Substitutions in a minibinder against the B5 domain of phenylalanine--tRNA ligase

The target is the B5 domain of the phenylalanine--tRNA ligase beta subunit from Corynebacterium efficiens.

Target sequence: PTMPSITMPVSRPSELAGVEYSPETVVARLEEVGCTVSVNGDVLTVVPPTWRSDLTMAADLVEEVLRLEGLEAIPT

Starting binder: GNNLTEVDLTDAMKKYVAEQKKEILKLAPIFQPVNGMTHYTRGRFDDEDGEEAPYLFAYEFDAKKDAYVFVRVLKIN

Structure prediction before any mutation:
């Protein structure tokens, strides 16, 4: 089977959360999950770890970033 | 949120960095490198207090050298 990779703008988690995350913060959280990450310009390319078959699209990656950053960081 | 603090590359990290620069090249074709692409790795090393801590390492591909060059390491607090 083809190796999965997911691409998304580095800004996608910030847009969904309404909280500004630096690119390195987003990357650090994805690496914490076990993802392999590269950045070209404003675009992340992400390969999830083999034990996380539930991570198949950008929305899944954003959810992981937001989970690790905590909901208290989201503006009211 | 994470606080990321740029720190000096320690002797313990130098061997890891040298090895990771070679390992990243093996990730093609999924991560086909282009000039200026930044790859990241996460490693664990003792901090200045002797406590094991996670660090984020950044490497940039230099097409003229056909190689990744270490850029910086950030302590994850």
């Amino acid at each position: 089977p083809t190796m999965p990779s997911i691409t998304m703008p580095v800004s996608r988690p910030s847009e969904l959360a309404g909280v500004e995350y630096s690119p390195e913060t987003v990357v650090a959280r994805l690496e914490e999950v076990g993802c392999t990450v590269s950045v070209n310009g404003d675009v992340l390319t992400v390969v999830p770890p083999t034990w996380r078959s539930d991570l198949t699209m950008a929305a899944d990656l954003v959810e992981e970033v937001l989970r690790l950053e905590g909901l208290e960081a989201i503006p009211t | 949120g994470n606080n990321l603090t740029e720190v000096d590359l320690t002797d313990a990290m130098k061997k890891y960095v040298a090895e990771q620069k070679k390992e990243i090249l093996k990730l093609a074709p999924i991560f086909q490198p282009v000039n200026g692409m930044t790859h990241y790795t996460r490693g664990r090393f003792d901090d200045e207090d002797g406590e094991e801590a996670p660090y984020l390492f950044a490497y940039e591909f230099d097409a003229k050298k056909d190689a990744y060059v270490f850029v910086r390491v950030l302590k994850i607090n």

All structures and effects on binding described here are computed, not measured.

Variant 1. H39W/R42N alters the binder's second strand, where His39 hydrogen-bonds to target Ser38 and the Val37 backbone, and Arg42 lies against target Glu31 and Glu32. The predicted effect is strongly negative, and the starting binder remains the working design. No reliable binding arrangement emerges. Tryptophan may be too bulky, and asparagine lacks the positive charge that suits the glutamates.

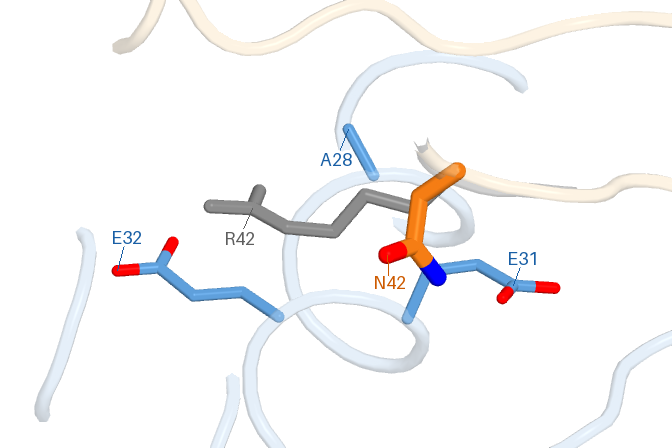
R42N overlaid on the earlier pose, with the old side chain gray, the new one orange, and target Ala28, Glu31 and Glu32 blue. In every panel, a dashed line is a polar contact in that particular model; the description keeps to bonds found in a majority of the models.

Variant 2. L27Y/I76Q replaces binder Leu27 and Ile76, which only graze target Thr36 and Ala28, respectively. The pair has a large negative predicted effect. Tyr27 now rests on Thr36 and Gln76 stays peripheral, but binder Asn2 loses a backbone hydrogen bond to target Glu69, and binder Leu56 leaves target Glu31. The cost may therefore be indirect.

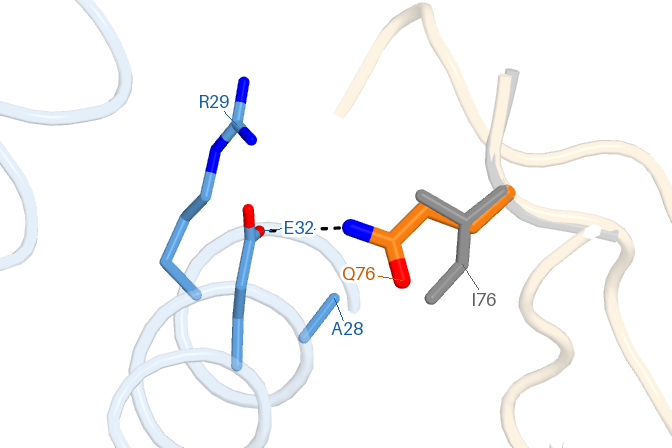
I76Q beside target Ala28, Arg29 and Glu32.

Variant 3. N2Q/L4F changes binder Asn2, which hydrogen-bonds to target Arg29 and Glu69, and Leu4, which contacts target Glu24. The predicted effect is positive, and this becomes the working design. Gln2 lies against Arg29, Phe4 covers target Glu24, Thr25 and Ala28, and binder Gly1 takes over the Glu69 bond. Broader helix coverage or a better-seated terminus may outweigh the losses, which include the salt bridge from binder Arg72 to Glu24.

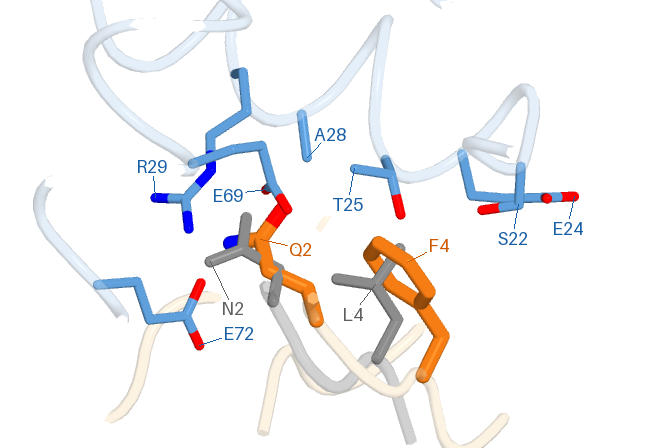
N2Q/L4F with target Glu24, Thr25, Ala28, Arg29 and Glu69.

Variant 4. F31Y/Y40D exchanges two binder aromatics: Phe31 covers target Thr36, Ser38, Thr45 and Val47, while Tyr40 covers target Val27 and Val39 and pairs its backbone with Val37. The predicted effect is sharply negative, and the binder cannot be placed with confidence. Burying aspartate against valines is a likely penalty, although the added hydroxyl at 31 may contribute.

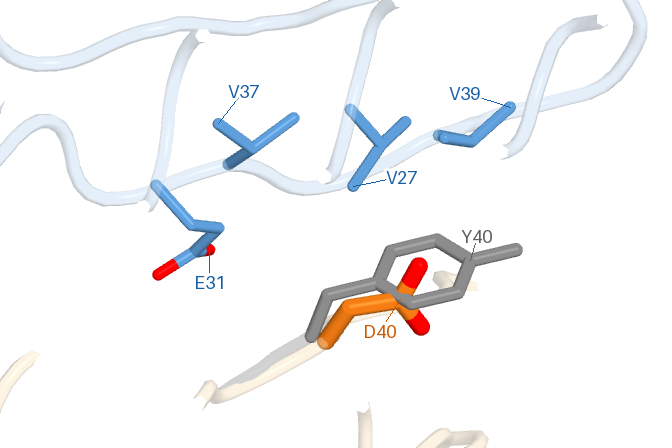
Y40D overlaid on the earlier pose, with target Val27, Val37 and Val39.

Variant 5. Q2S/R42H replaces binder Gln2, against target Arg29, and Arg42, against target Glu31 and Glu32. Here the predicted effect is negative. Ser2 makes only glancing contacts, and His42 hydrogen-bonds to Glu31 but loses Glu32. Both side chains may be too short, and histidine is usually uncharged.

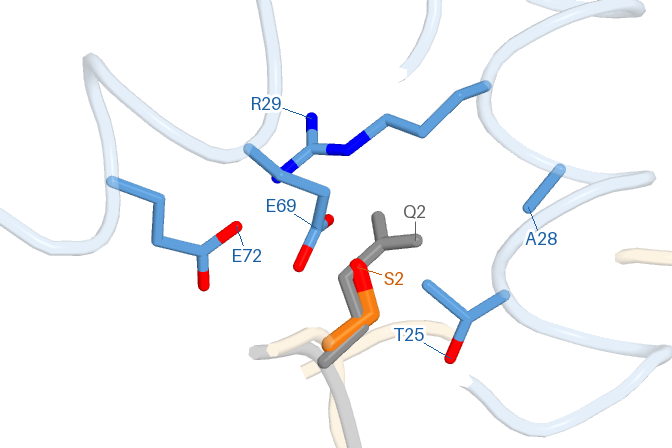
Q2S near target Thr25, Arg29, Glu69 and Glu72.

Variant 6. F4I/R42K changes binder Phe4, over target Glu24, Thr25 and Ala28, and Arg42, over target Glu31 and Glu32. A strongly negative effect is predicted. Ile4 no longer reaches Ala28, and Lys42 retains only Glu31. Hydrophobicity and charge are conserved, which suggests that shape matters at one or both sites.

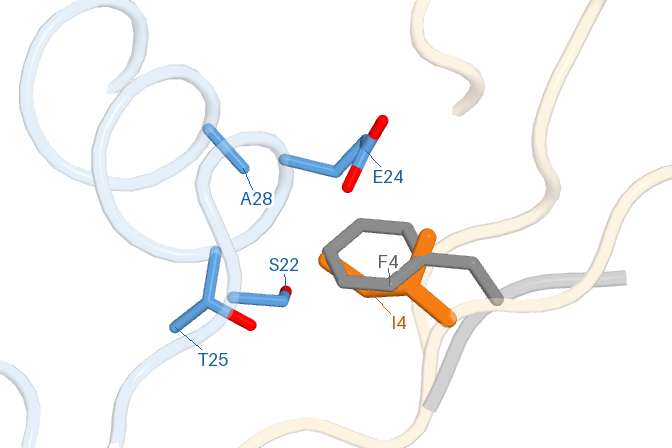
F4I beside target Glu24, Thr25 and Ala28.

Variant 7. T41S/L74M involves binder Thr41 and Leu74, in marginal contact with target Glu31 and Glu24, respectively. The predicted effect is negative. Met74 settles against Glu24 and binder Arg72 regains its salt bridge, but binder Leu56 loses target Val27. That hydrophobic loss, or serine's weaker preference for strands, may outweigh the gains.

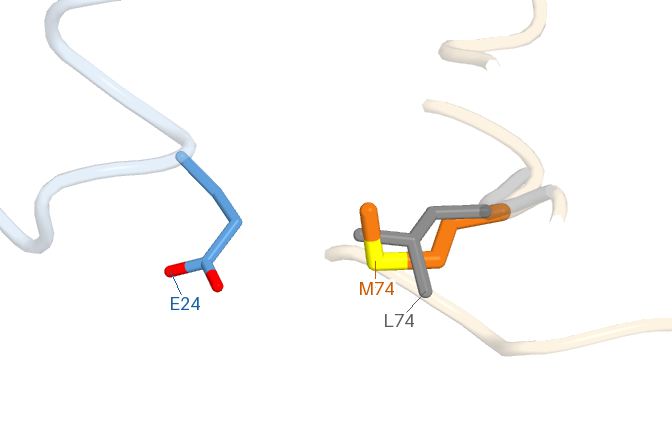
L74M beside target Glu24.

Variant 8. F31R/R42A removes binder Phe31 from the target's sheet and Arg42 from target Glu31 and Glu32. The predicted effect is large and negative, with no dependable model of the complex. Arginine probably suits the largely uncharged sheet patch poorly, and alanine offers the glutamates neither reach nor charge.

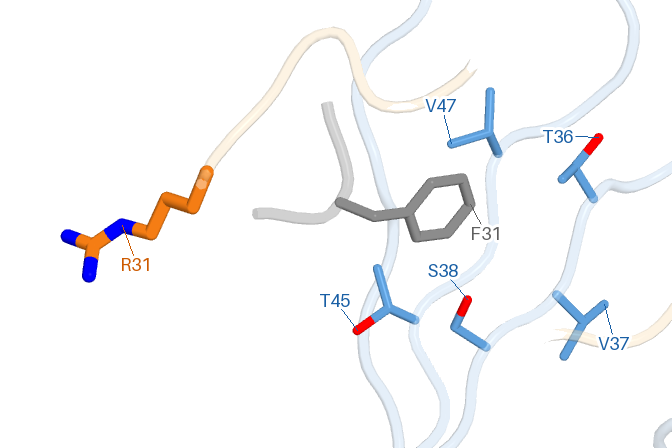
F31R overlaid on the earlier pose, with target Thr36, Ser38, Thr45 and Val47.

Variant 9. H39W/Y40L alters binder His39, hydrogen-bonded to target Ser38, and Tyr40, against target Val27 and Val39. Together they have a strongly negative predicted effect and leave the binding geometry uncertain. Leucine may not fill the ring's space, though H39W, shared with variant 1, could equally be responsible.

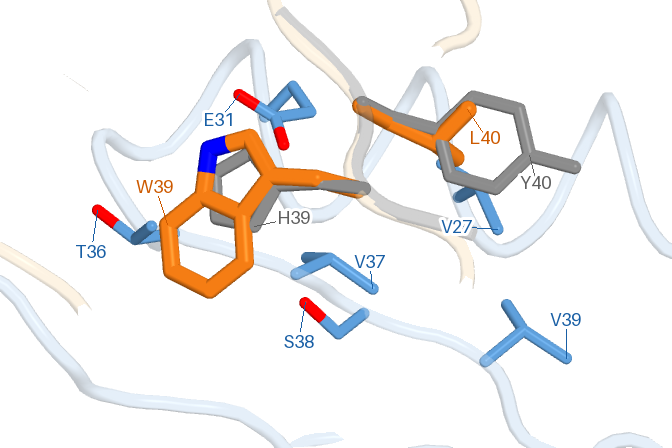
H39W/Y40L overlaid on the earlier pose, with target Val27, Val37, Ser38 and Val39.

Variant 10. F31Y/T38K changes binder Phe31, on the target's sheet, and Thr38, whose backbone pairs with target Val39. The predicted effect is heavily negative. Lys38 keeps the pairing, while Tyr31 hydrogen-bonds to the target's Thr36 backbone but loses Val47. Binder Met37 shifts from target Ser38 to Asn40, and binder Leu56 leaves target Val27. The new bond apparently cannot offset the disturbed packing.

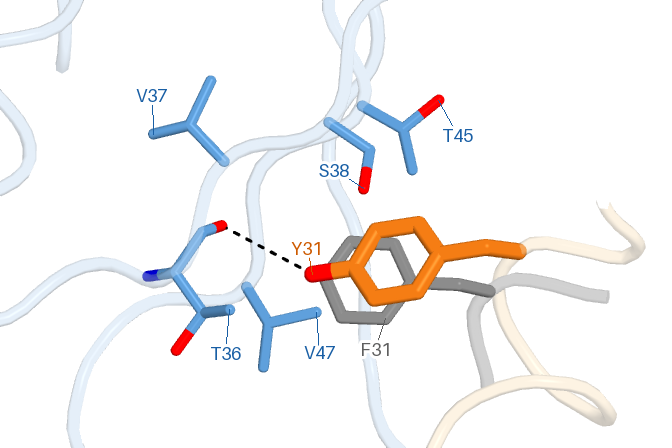
F31Y with target Thr36, Ser38, Thr45 and Val47.

Variant 11. F4H/V34H replaces binder Phe4, on target Glu24, Thr25 and Ala28, and the loop residue Val34, which skims target Asn40. The effect is predicted to be strongly negative, and no clear binding mode results. Histidine may be too polar for position 4, but the substitutions cannot be separated.

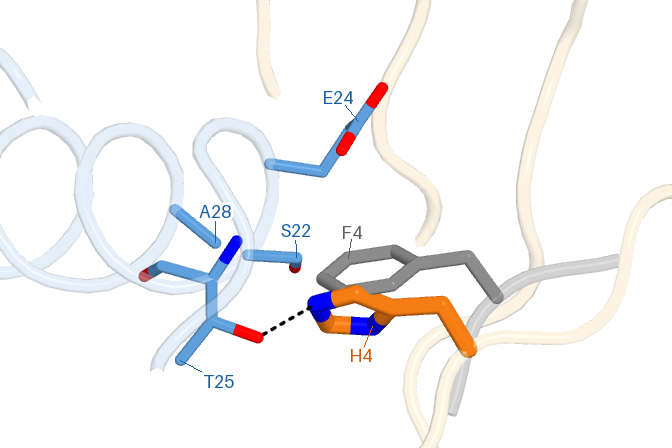
F4H beside target Glu24, Thr25 and Ala28.

Variant 12. F4H/Y40E changes binder Phe4, on the target's helix, and Tyr40, on target Val27 and Val39. The predicted effect is again strongly negative, without a trustworthy placement. Glutamate, like aspartate, would put a charge against valines, possibly compounding the cost of a polar residue at 4.

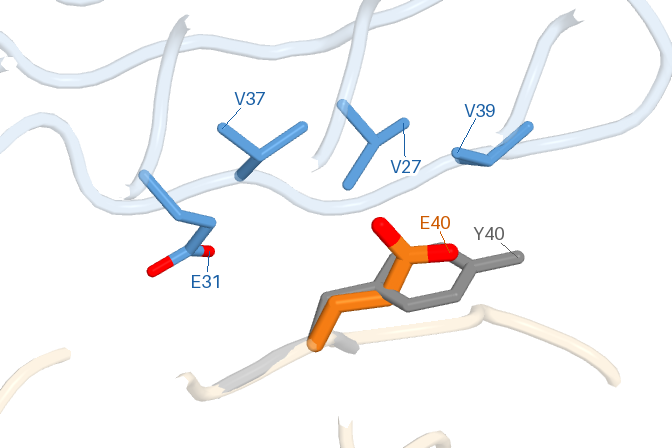
Y40E overlaid on the earlier pose, with target Val27, Glu31 and Val39.

Variant 13. G1S/F4L alters binder Gly1, which makes a backbone hydrogen bond to target Glu69, and Phe4, over target Glu24, Thr25 and Ala28. A positive effect is predicted, and both substitutions enter the working design. Ser1 only brushes target Glu69 and Glu72, and the restored Leu4 keeps Glu24 and Ala28. Binder Met37 and Leu56 gain contacts with target Asn40 and Glu31, respectively, suggesting a better overall fit. Position 4 evidently needs no aromatic ring.

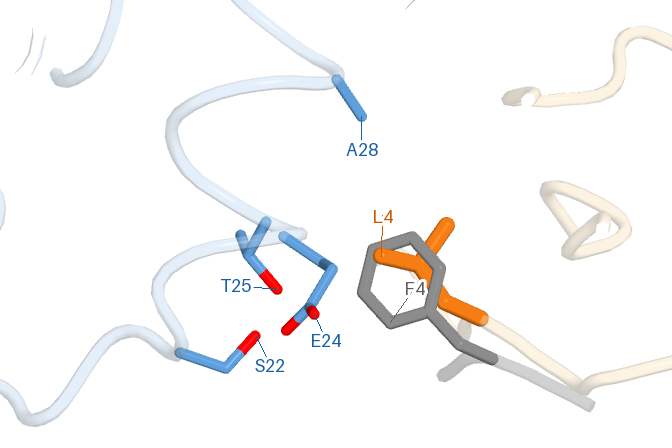
F4L beside target Glu24, Thr25 and Ala28.

Variant 14. Q2N/L74F replaces binder Gln2, now against target Arg29 with a backbone hydrogen bond to Glu72, and Leu74, now resting on target Glu24. The predicted effect is strongly negative. Asn2 bonds to target Arg29 and Glu69 instead of Glu72, Phe74 stays on Glu24, and binder Leu56 loses target Glu31. A shifted fit is plausible, but the contacts hardly explain so large a drop.

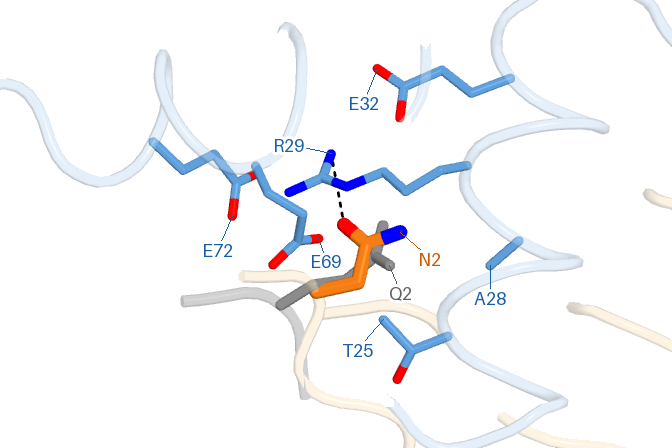
Q2N with target Arg29, Glu69 and Glu72.

Variant 15. S1N/Q2N changes binder Ser1, loosely beside target Glu69 and Glu72, and Gln2, which engages target Arg29 and Glu72. This gives a large negative predicted effect. Neither asparagine makes firm contact, and binder Met37 loses target Asn40, although binder His39 regains its bond to target Val37. The terminus has probably lost its anchor.

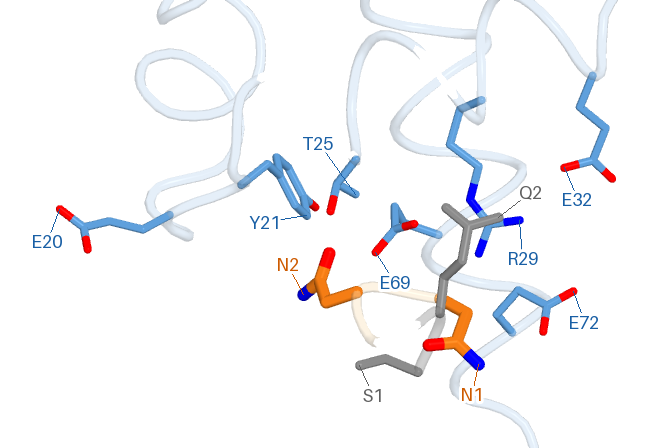
S1N/Q2N near target Thr25, Arg29, Glu69 and Glu72.

Variant 16. S1L/L4M replaces binder Ser1, near target Glu69 and Glu72, and Leu4, on target Glu24 and Ala28. The predicted effect is sharply negative. Leu1 finds no stable partner, Met4 trades Ala28 for target Thr25, and binder Leu56 loses target Glu31. Leucine may suit the acidic surroundings poorly, and the loss of Ala28 echoes variant 6.

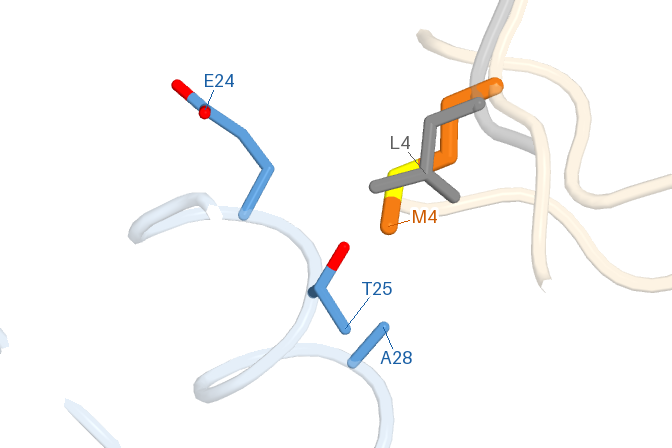
L4M beside target Glu24, Thr25 and Ala28.

Variant 17. Y40K/T41W alters binder Tyr40, on target Val27 and Val39, and Thr41, which scarcely reaches target Glu31. The predicted effect is strongly negative, and the binder's position is unresolved. Lysine probably fits the valines no better than the acidic residues do, and tryptophan may add crowding.

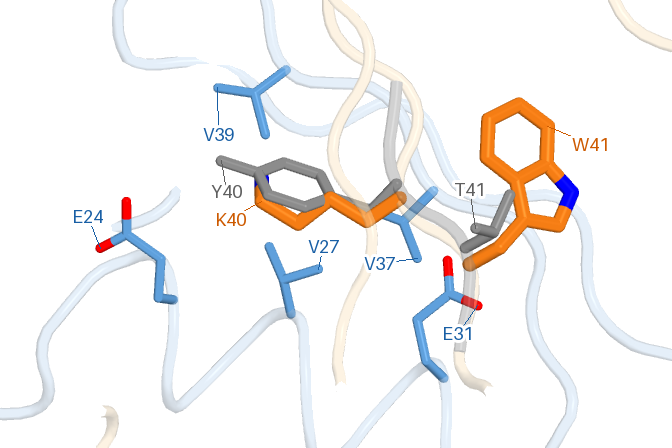
Y40K/T41W overlaid on the earlier pose, with target Val27, Glu31 and Val39.

The best design is variant 13, which differs from the start only by G1S/N2Q. Its interface is modelled with confidence, and the net predicted effect is strongly positive.

Final binder: SQNLTEVDLTDAMKKYVAEQKKEILKLAPIFQPVNGMTHYTRGRFDDEDGEEAPYLFAYEFDAKKDAYVFVRVLKIN

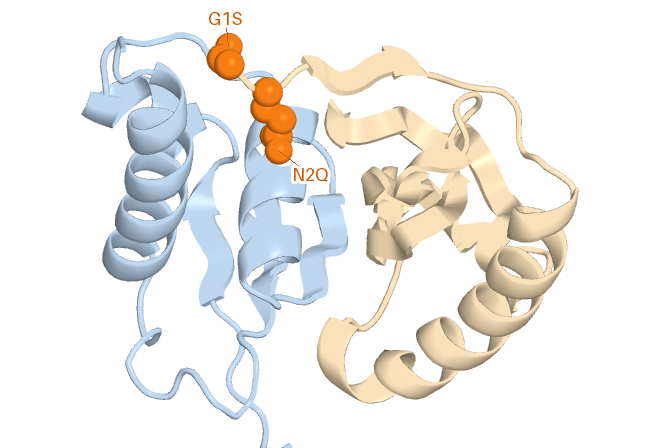
The final complex, with the target pale blue, the binder pale orange and the side chains changed by G1S/N2Q as orange spheres.

The predictions favor a binder that pairs its backbone at 38 and 40 with target Val39 and Val37 and covers the neighboring sheet and helix. Binder Phe31 supplies a nonpolar ring for the sheet, Tyr40 an aromatic for target Val27 and Val39, and His39 a hydrogen bond to target Ser38. Along the helix, binder Leu56 and Leu74 provide hydrophobic packing, while Arg42 and Arg72 meet the target's glutamates. Position 4 favors leucine or phenylalanine, both able to reach target Ala28, and the terminus does best with a small Ser1 and with Gln2 against target Arg29.

Because substitutions always come in pairs, these individual preferences are inferences. The predictions disfavor charge at binder 31 or 40, tryptophan at 39, histidine at 4, shorter side chains at 2 and replacement of Arg42, and an added hydrogen bond is no assurance of improvement when packing is lost.